Shaping a Minibinder for an SRPBCC Family Protein

The target, an SRPBCC family protein from an Actinomycetes bacterium: MLEGERTVTIPAAAADVWAVIGDLAGYPAWHPFFAAVEVVVRDPQGRVSQARCEHPTPAGALRTELRLAYEEHTSLEVTRSAGDMKAMAASFLLHPVGDGTAVTHRIRVDPGMRLGLLLRGPVEERVRERILTGALDGLAAHLRARG

The starting binder, 82 residues long: DEDEDDEELRAGIQFVVFYLARDNFGDLDDELLRAVLDLLKRILDFYERNPESFDSEFDRNMVEWLKRAIRTIERELERRRR

Predicted complex (target, then binder):
Amino acid sequence: MLEGERTVTIPAAAADVWAVIGDLAGYPAWHPFFAAVEVVVRDPQGRVSQARCEHPTPAGALRTELRLAYEEHTSLEVTRSAGDMKAMAASFLLHPVGDGTAVTHRIRVDPGMRLGLLLRGPVEERVRERILTGALDGLAAHLRARG
Amino acid sequence: DEDEDDEELRAGIQFVVFYLARDNFGDLDDELLRAVLDLLKRILDFYERNPESFDSEFDRNMVEWLKRAIRTIERELERRRR
């Protein structure tokens, strides 16, 4: 099981950060690991609770079904429920800090037993770094552009 | 069981390559670059030893990407020796 977290402070108000994080349909505009999002289910507040997503690779798109759970303005949990790849979950946790927002991104992904043996050491660390920084750098850049 | 093991390995490979495919490799030190090279070669060997099990269009595209990535890394390591 590959697990990790990373916190960055974004110079944007928590409500503005939440408006981006909470809008899965908008992820392809900023999140490097999303190419397309098809909304399947919305909750009573109109937020995406289940989606079919495409994730770009040089070999073609990988396809997943994702479920989302919200704690308004505080956290988003995203879990793979079906599709390509193996079990994965991710979260964003928001904490206001002065005029900005600390955003903690967590990941938990299962590379499988056989491949997990090959990922040890610096390659595993590189993959973890890519997953965490890809999302957070994209988020920060997107908020600067809107801002 | 063997088919399930291969499917689990394919899913894990999809995950790893998905995250590595955006790496240009140029900012990795030599030790890490060689470790990535070894990983990609082991993945390619897995596909090549099981050609009838992994013959979808996606699998073929993955093999071609692996070959190109390996060549790119080998050229970069050679360039660094000069």
């Amino acid at each position: 099981m590959l697990e990790g977290e990373r916190t960055v402070t974004i110079p944007a108000a928590a409500a503005d950060v939440w408006a981006v994080i909470g809008d899965l349909a908008g992820y392809p505009a900023w999140h490097p690991f999303f190419a397309a999002v098809e909304v399947v289910v919305r909750d009573p507040q109109g937020r995406v609770s289940q989606a079919r997503c495409e994730h770009p690779t040089p070999a073609g798109a990988l396809r997943t079904e994702l479920r989302l759970a919200y704690e308004e303005h505080t956290s988003l949990e995203v879990t793979r429920s079906a599709g390509d790849m193996k079990a994965m979950a991710a979260s964003f946790l928001l904490h206001p800090v002065g005029d900005g927002t600390a955003v903690t991104h967590r990941i938990r992904v299962d590379p499988g037993m056989r491949l997990g043996l090959l990922l040890r050491g610096p390659v595993e660390e590189r993959v973890r770094e890519r997953i965490l920084t890809g999302a957070l750098d994209g988020l920060a850049a997107h908020l600067r552009a809107r801002g | 069981d063997e088919d399930e093991d291969d499917e689990e390995l394919r899913a894990g490979i999809q995950f790893v390559v998905f995250y590595l495919a955006r790496d240009n490799f140029g900012d990795l030190d030599d030790e890490l670059l060689r470790a990535v090279l070894d990983l990609l070669k082991r993945i390619l060997d897995f596909y090549e030893r099981n050609p009838e099990s992994f013959d979808s269009e996606f699998d073929r595209n993955m093999v071609e990407w692996l070959k190109r990535a390996i060549r790119t890394i080998e050229r970069e390591l050679e360039r660094r020796r000069r």

The site on the target combines a nonpolar surface (F33, L62, M85, V109, L115, L119, V127 and I131), a loop around P58 and A59, and the basic residues K86, R114, R126 and R130. The binder's first helix lies across this surface, with its second and third helices on the flanks. All complexes here are computer models, and all binding outcomes are predictions drawn from them. Mutations always refer to the binder, and each variant is compared with the parent, the best design up to that point.

For A11L+Y19I+R22K+F46M, predicted affinity is essentially unaltered. In the first helix, I19 keeps the tyrosine's contacts with target F33 and I131 and adds V127 and R130, while K22 preserves a hydrogen bond to the backbone of target P32. L11 trades target K86 for D84, and position 46 stays peripheral. The changes may be individually mild or may cancel. The parent is kept.

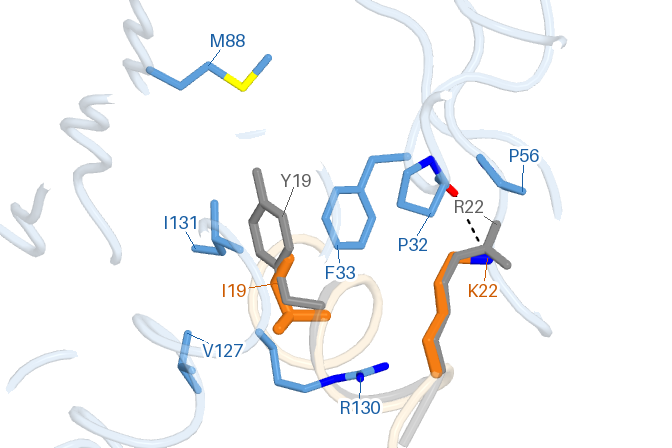
Y19I and R22K near target P32, F33, R130 and I131, with old side chains gray, new ones orange and target residues blue. In every panel, a dashed line is a polar contact in that particular model; the description keeps to bonds found in a majority of the models.

The V16A variant is predicted to bind about equally well. Valine rests against target L115 and L119, which the shorter alanine only grazes. That packing apparently contributes little in this parent, which stays in place.

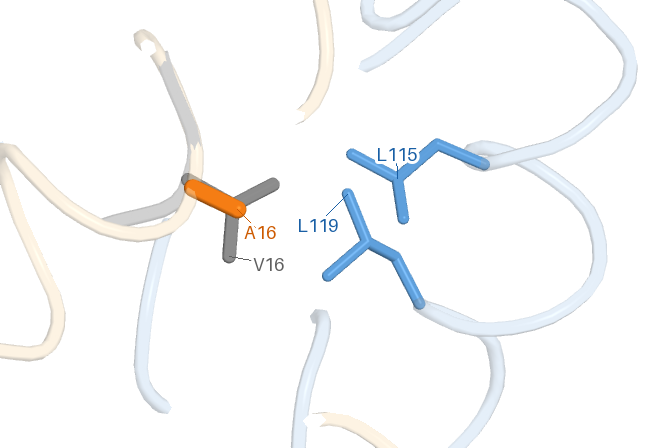
V16A beside target L115 and L119.

Modeling suggests that with F18M the binder gains affinity. Methionine retains the ring's contacts with target F33, H55, T57 and M85, giving up only P56. A flexible nonpolar chain may fit this partly polar recess more comfortably than a rigid ring. This variant becomes the parent.

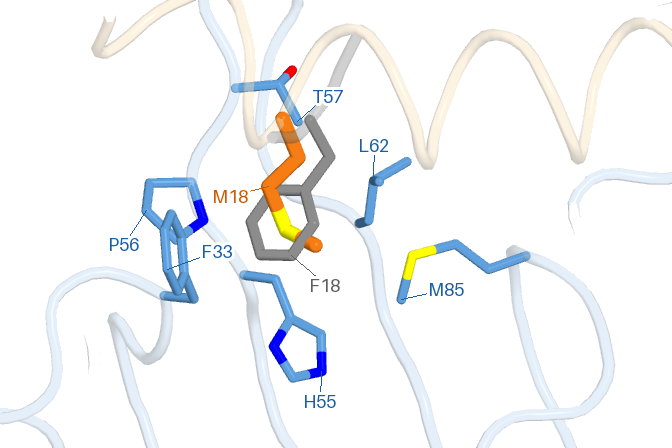
F18M among target F33, H55, P56, T57 and M85.

The I13R+M18K+D23N+A35L variant is predicted to bind far less strongly, and the model finds no dependable placement for it. K18 would put a charge where methionine meets target F33 and M85, and N23 removes the charge that pairs with target R126. Either could be costly, though the changes at the marginal positions 13 and 35 cannot be excluded. The parent is kept.

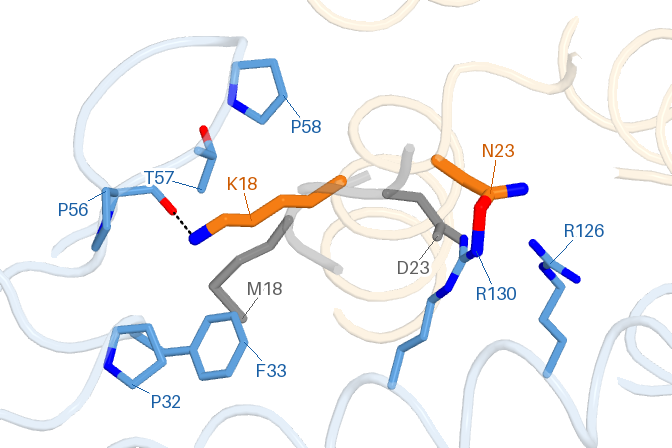
M18K and D23N with target F33, T57, R126 and R130.

In silico, Y19W should leave affinity about where it is. Tryptophan still meets target F33 and I131, exchanging V127 for R130. The position seems to have room for a larger ring without rewarding it, so tyrosine stays.

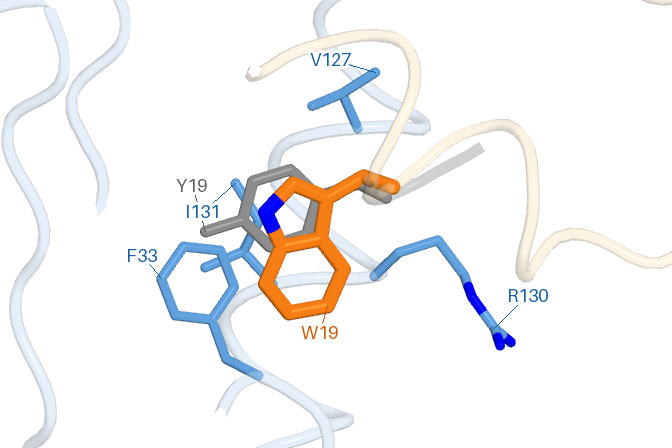
Y19W near target F33, V127, R130 and I131.

For E8R+F15L+D23N+M62F, predicted affinity is severely compromised. R8 turns a salt bridge with target K86 into a meeting of like charges. L15 still touches target M85 and V109 but no longer reaches I131. N23 loses the bridge to target R126, although binder D27 picks it up, and F62 meets target A59 as methionine did. Repulsion and poorer packing are both plausible causes. None of these mutations is retained.

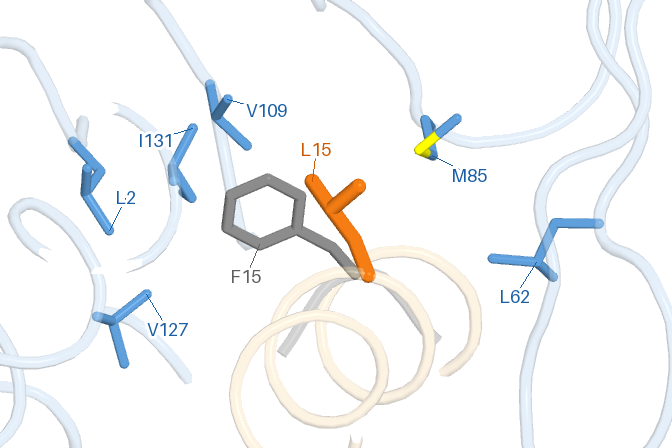
F15L among target L62, M85, V109 and I131.

The F58E variant is expected to bind the target better. In the third helix, phenylalanine lies against target A59, G60 and L62. Glutamate keeps A59 and forms a salt bridge with target R63, while binder F15 now reaches target L62. The gain could come from the new charge pair or from removing the ring. F58E is carried forward.

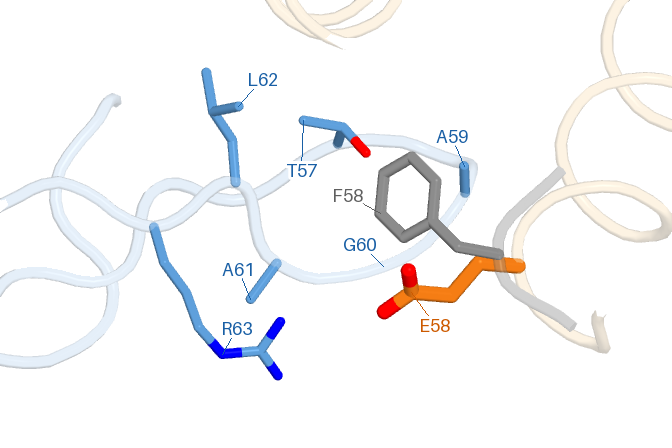
F58E beside target A59, G60, L62 and R63.

Modeling suggests that with G12F+Q14L+R22K+E31L the binder loses affinity. F12 adds packing against target V109, P111, L115 and L119, and L14 settles against the loop around target A59. However, K22 leaves target F33, L31 leaves P122, and binder D23 loses its bridge to target R126. A ring in place of glycine may displace the helix, so added contacts need not mean a better fit. The parent is kept.

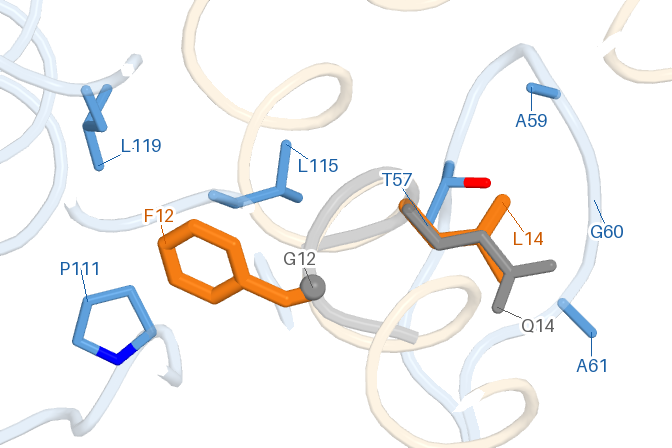
G12F and Q14L with target T57, A59, P111, L115 and L119.

The D5E+A11L+R22I+L28D variant is predicted to bind less strongly. E5 gains a backbone hydrogen bond with target R114, and L11 meets D84 as alanine did. D28 pairs with target R126, but binder D23 loses that partner. I22 gives up the arginine's packing on target F33, and binder F15 slips off target I131. These losses may outweigh the new polar contacts, and the variant is set aside.

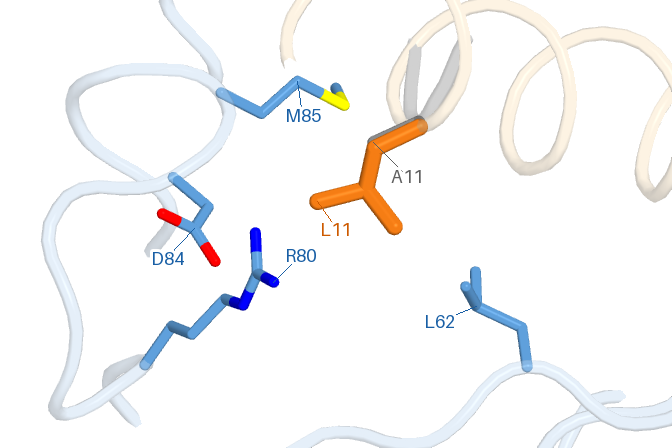
A11L near target D84 and M85.

In silico, E58I should have little effect on affinity. Isoleucine keeps the contact with target A59 but cannot form the salt bridge to R63. That bridge therefore looks dispensable, and the earlier gain more likely came from removing phenylalanine. The parent keeps E58.

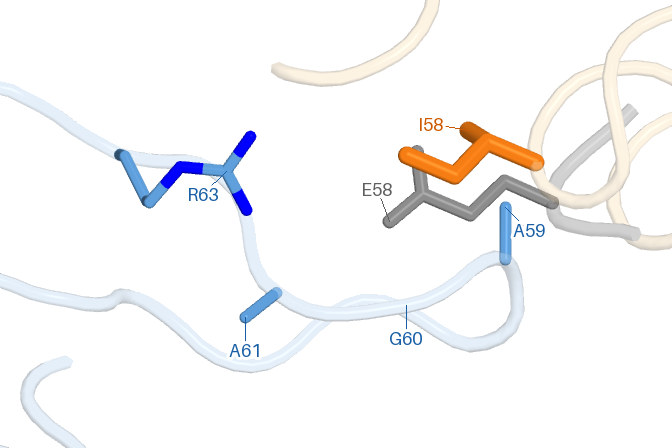
E58I beside target A59 and R63.

For Y19P+L39F+S53M+N61R, predicted affinity is improved. In the second helix, L39 touches only target L118, whereas F39 spans L115, L118, L119 and V123, a nonpolar patch well suited to a ring. R61 adds a hydrogen bond to the backbone of target A59. P19 keeps the contacts with target F33, R130 and I131, despite proline's tendency to disturb helices, and M53 makes no lasting contact. The wider packing of F39 is an attractive explanation, but no mutation is tested alone. All four enter the parent.

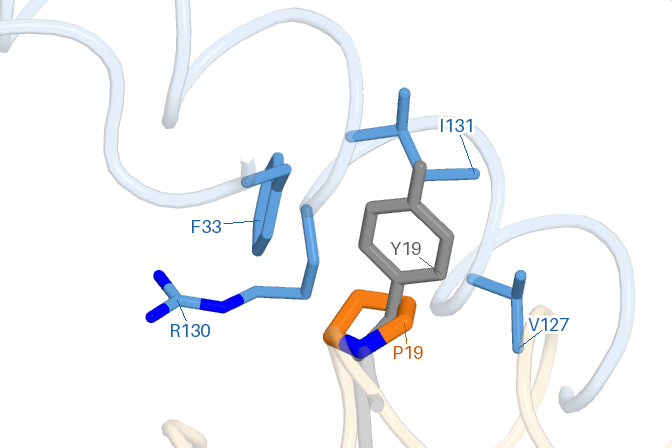
Y19P near target F33, R130 and I131.

The N24E variant is predicted to bind about as well as the parent. Neither side chain at this loop position holds a contact with the target, so the added charge has no evident partner. N24 stays.

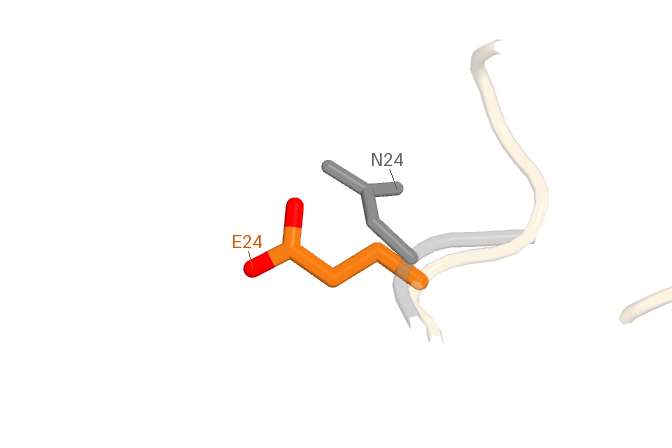
N24E, with no target residue near enough to be drawn.

Modeling suggests that with D23W the binder loses affinity. Tryptophan still lies against target R130 but cannot replace the salt bridge to R126, and binder D27 and L28 also lose hold of that arginine. This single mutation suggests that a small acidic residue helps seat the whole loop. D23 is retained.

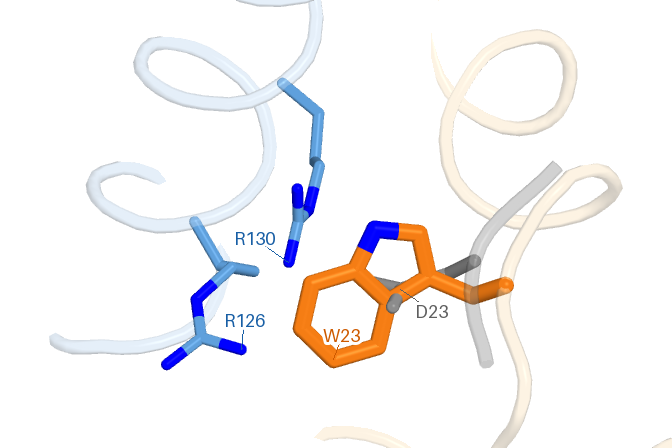
D23W beside target R126 and R130.

The F15N+L20E+V36I+I43M variant is expected to bind far less strongly, and it yields no reliable complex. In the parent, F15 nestles among target L62, M85, M88, V109 and I131, and L20 covers target V127. Making both polar would strip nonpolar packing from the center of the interface. That seems a likelier cause than the conservative changes at 36 and 43, which hardly reach the target. The parent is kept.

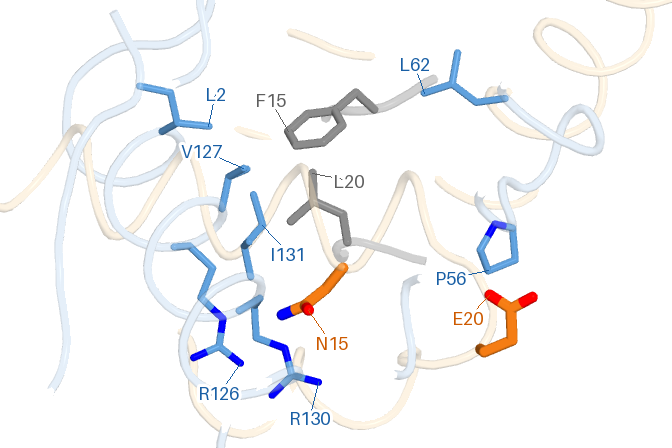
F15N and L20E, laid onto the parent's pose, with target L62, V127 and I131.

In silico, E4K+D5L+F15L+L20Y should lower affinity sharply. Again the binder cannot be placed with confidence. The parent's E4 hydrogen-bonds to the backbone of target M113 and R114, and D5 also engages R114. The variant removes both acids near that arginine, shrinks the side chain at 15 and enlarges the one facing target V127. Their separate effects are unknown, and none is carried forward.

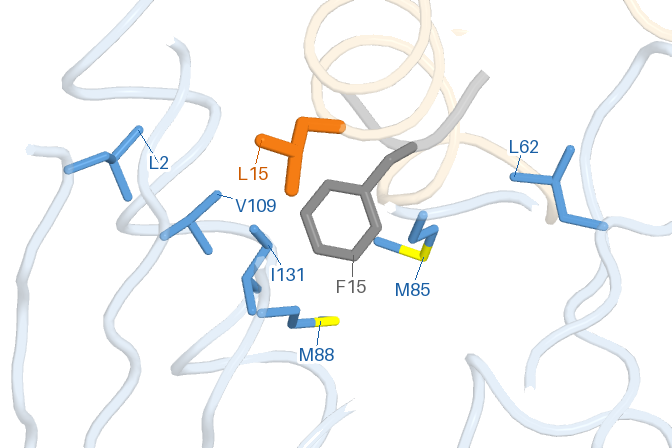
F15L among target L62, M85, M88, V109 and I131.

For E7W+F15L+P19V+A35T, predicted affinity is severely compromised. W7 replaces an acid near target D84 and reaches R80 and A82, V19 keeps proline's contacts and adds target V127, and T35 stays marginal. L15, however, leaves the phenylalanine's pocket and only brushes target L62 as the binder shifts. Leucine may be too small to anchor the helix, although the other mutations could also drive the shift. The parent stands.

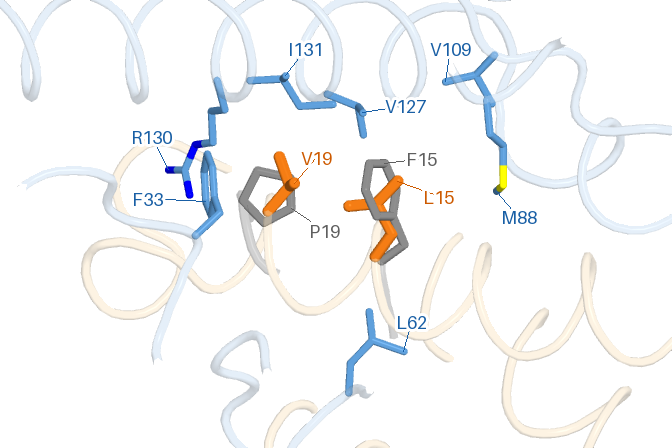
P19V and F15L with target F33, L62, M88, V109 and I131.

The E4D+F39L+E58F+R61N variant is expected to bind much worse. The shorter D4 loses its hold on target G112, M113 and R114, and L39 retreats to target L118 alone. F58 returns to target G60 and L62, while N61 still bonds to the backbone of target A59. Three mutations undo earlier accepted changes, so the result agrees with those gains without apportioning them. The parent is kept.

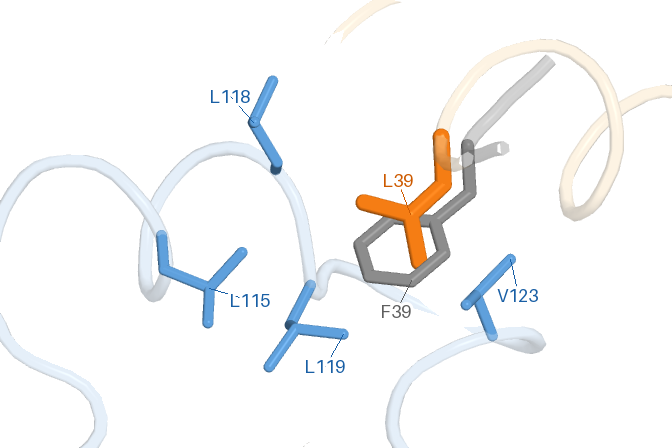
F39L beside target L115, L118, L119 and V123.

Modeling suggests that with E58L the binder retains its affinity. Leucine touches target A59 just as glutamate does in this parent, where the bridge to R63 is already absent. Like isoleucine, it indicates that the position needs no charge. E58 stays.

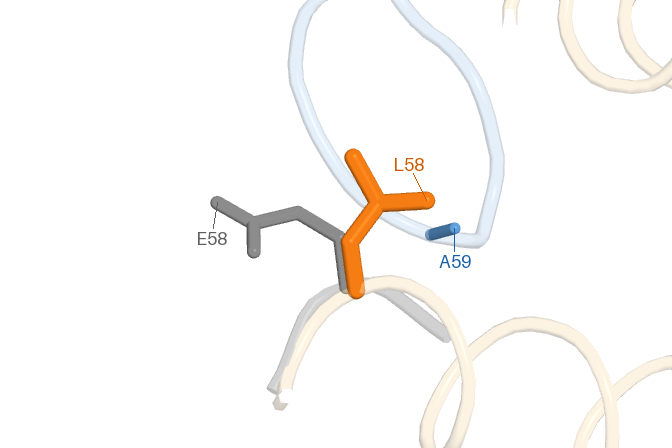
E58L beside target A59.

The best design overall carries F18M+Y19P+L39F+S53M+F58E+N61R. Its interface is modeled with confidence, and it is predicted to bind far better than the starting design.

Its sequence: DEDEDDEELRAGIQFVVMPLARDNFGDLDDELLRAVLDFLKRILDFYERNPEMFDSEEDRRMVEWLKRAIRTIERELERRRR

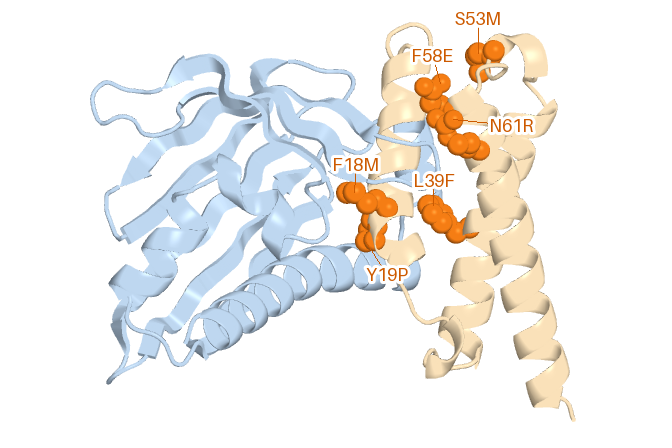
The final complex, with the target pale blue, the binder pale orange and side chains that differ from the start shown as orange spheres.

The predictions favor a first helix with a nonpolar face. F15 fills the pocket formed by target L62, M85, M88, V109 and I131, and every variant replacing it fares far worse, though always with other mutations present. At position 18, flexible methionine is preferred to phenylalanine against target F33 and H55. Position 19 appears to accept varied uncharged side chains, and alanine suffices at 16.

Around this core, the models favor acidic D23 facing target R126. On evidence from combined mutations only, they also favor phenylalanine at 39 over the patch around target L118, and acidic residues in the N-terminal stretch near target R114 and K86. At position 58, glutamate, isoleucine and leucine serve about equally.

The changes to avoid on the strength of single mutations are phenylalanine at 58 and tryptophan at 23. Combined mutations further caution against a smaller or polar residue at 15, charges at the nonpolar positions 18 and 20, and basic residues facing the target's own lysine and arginines.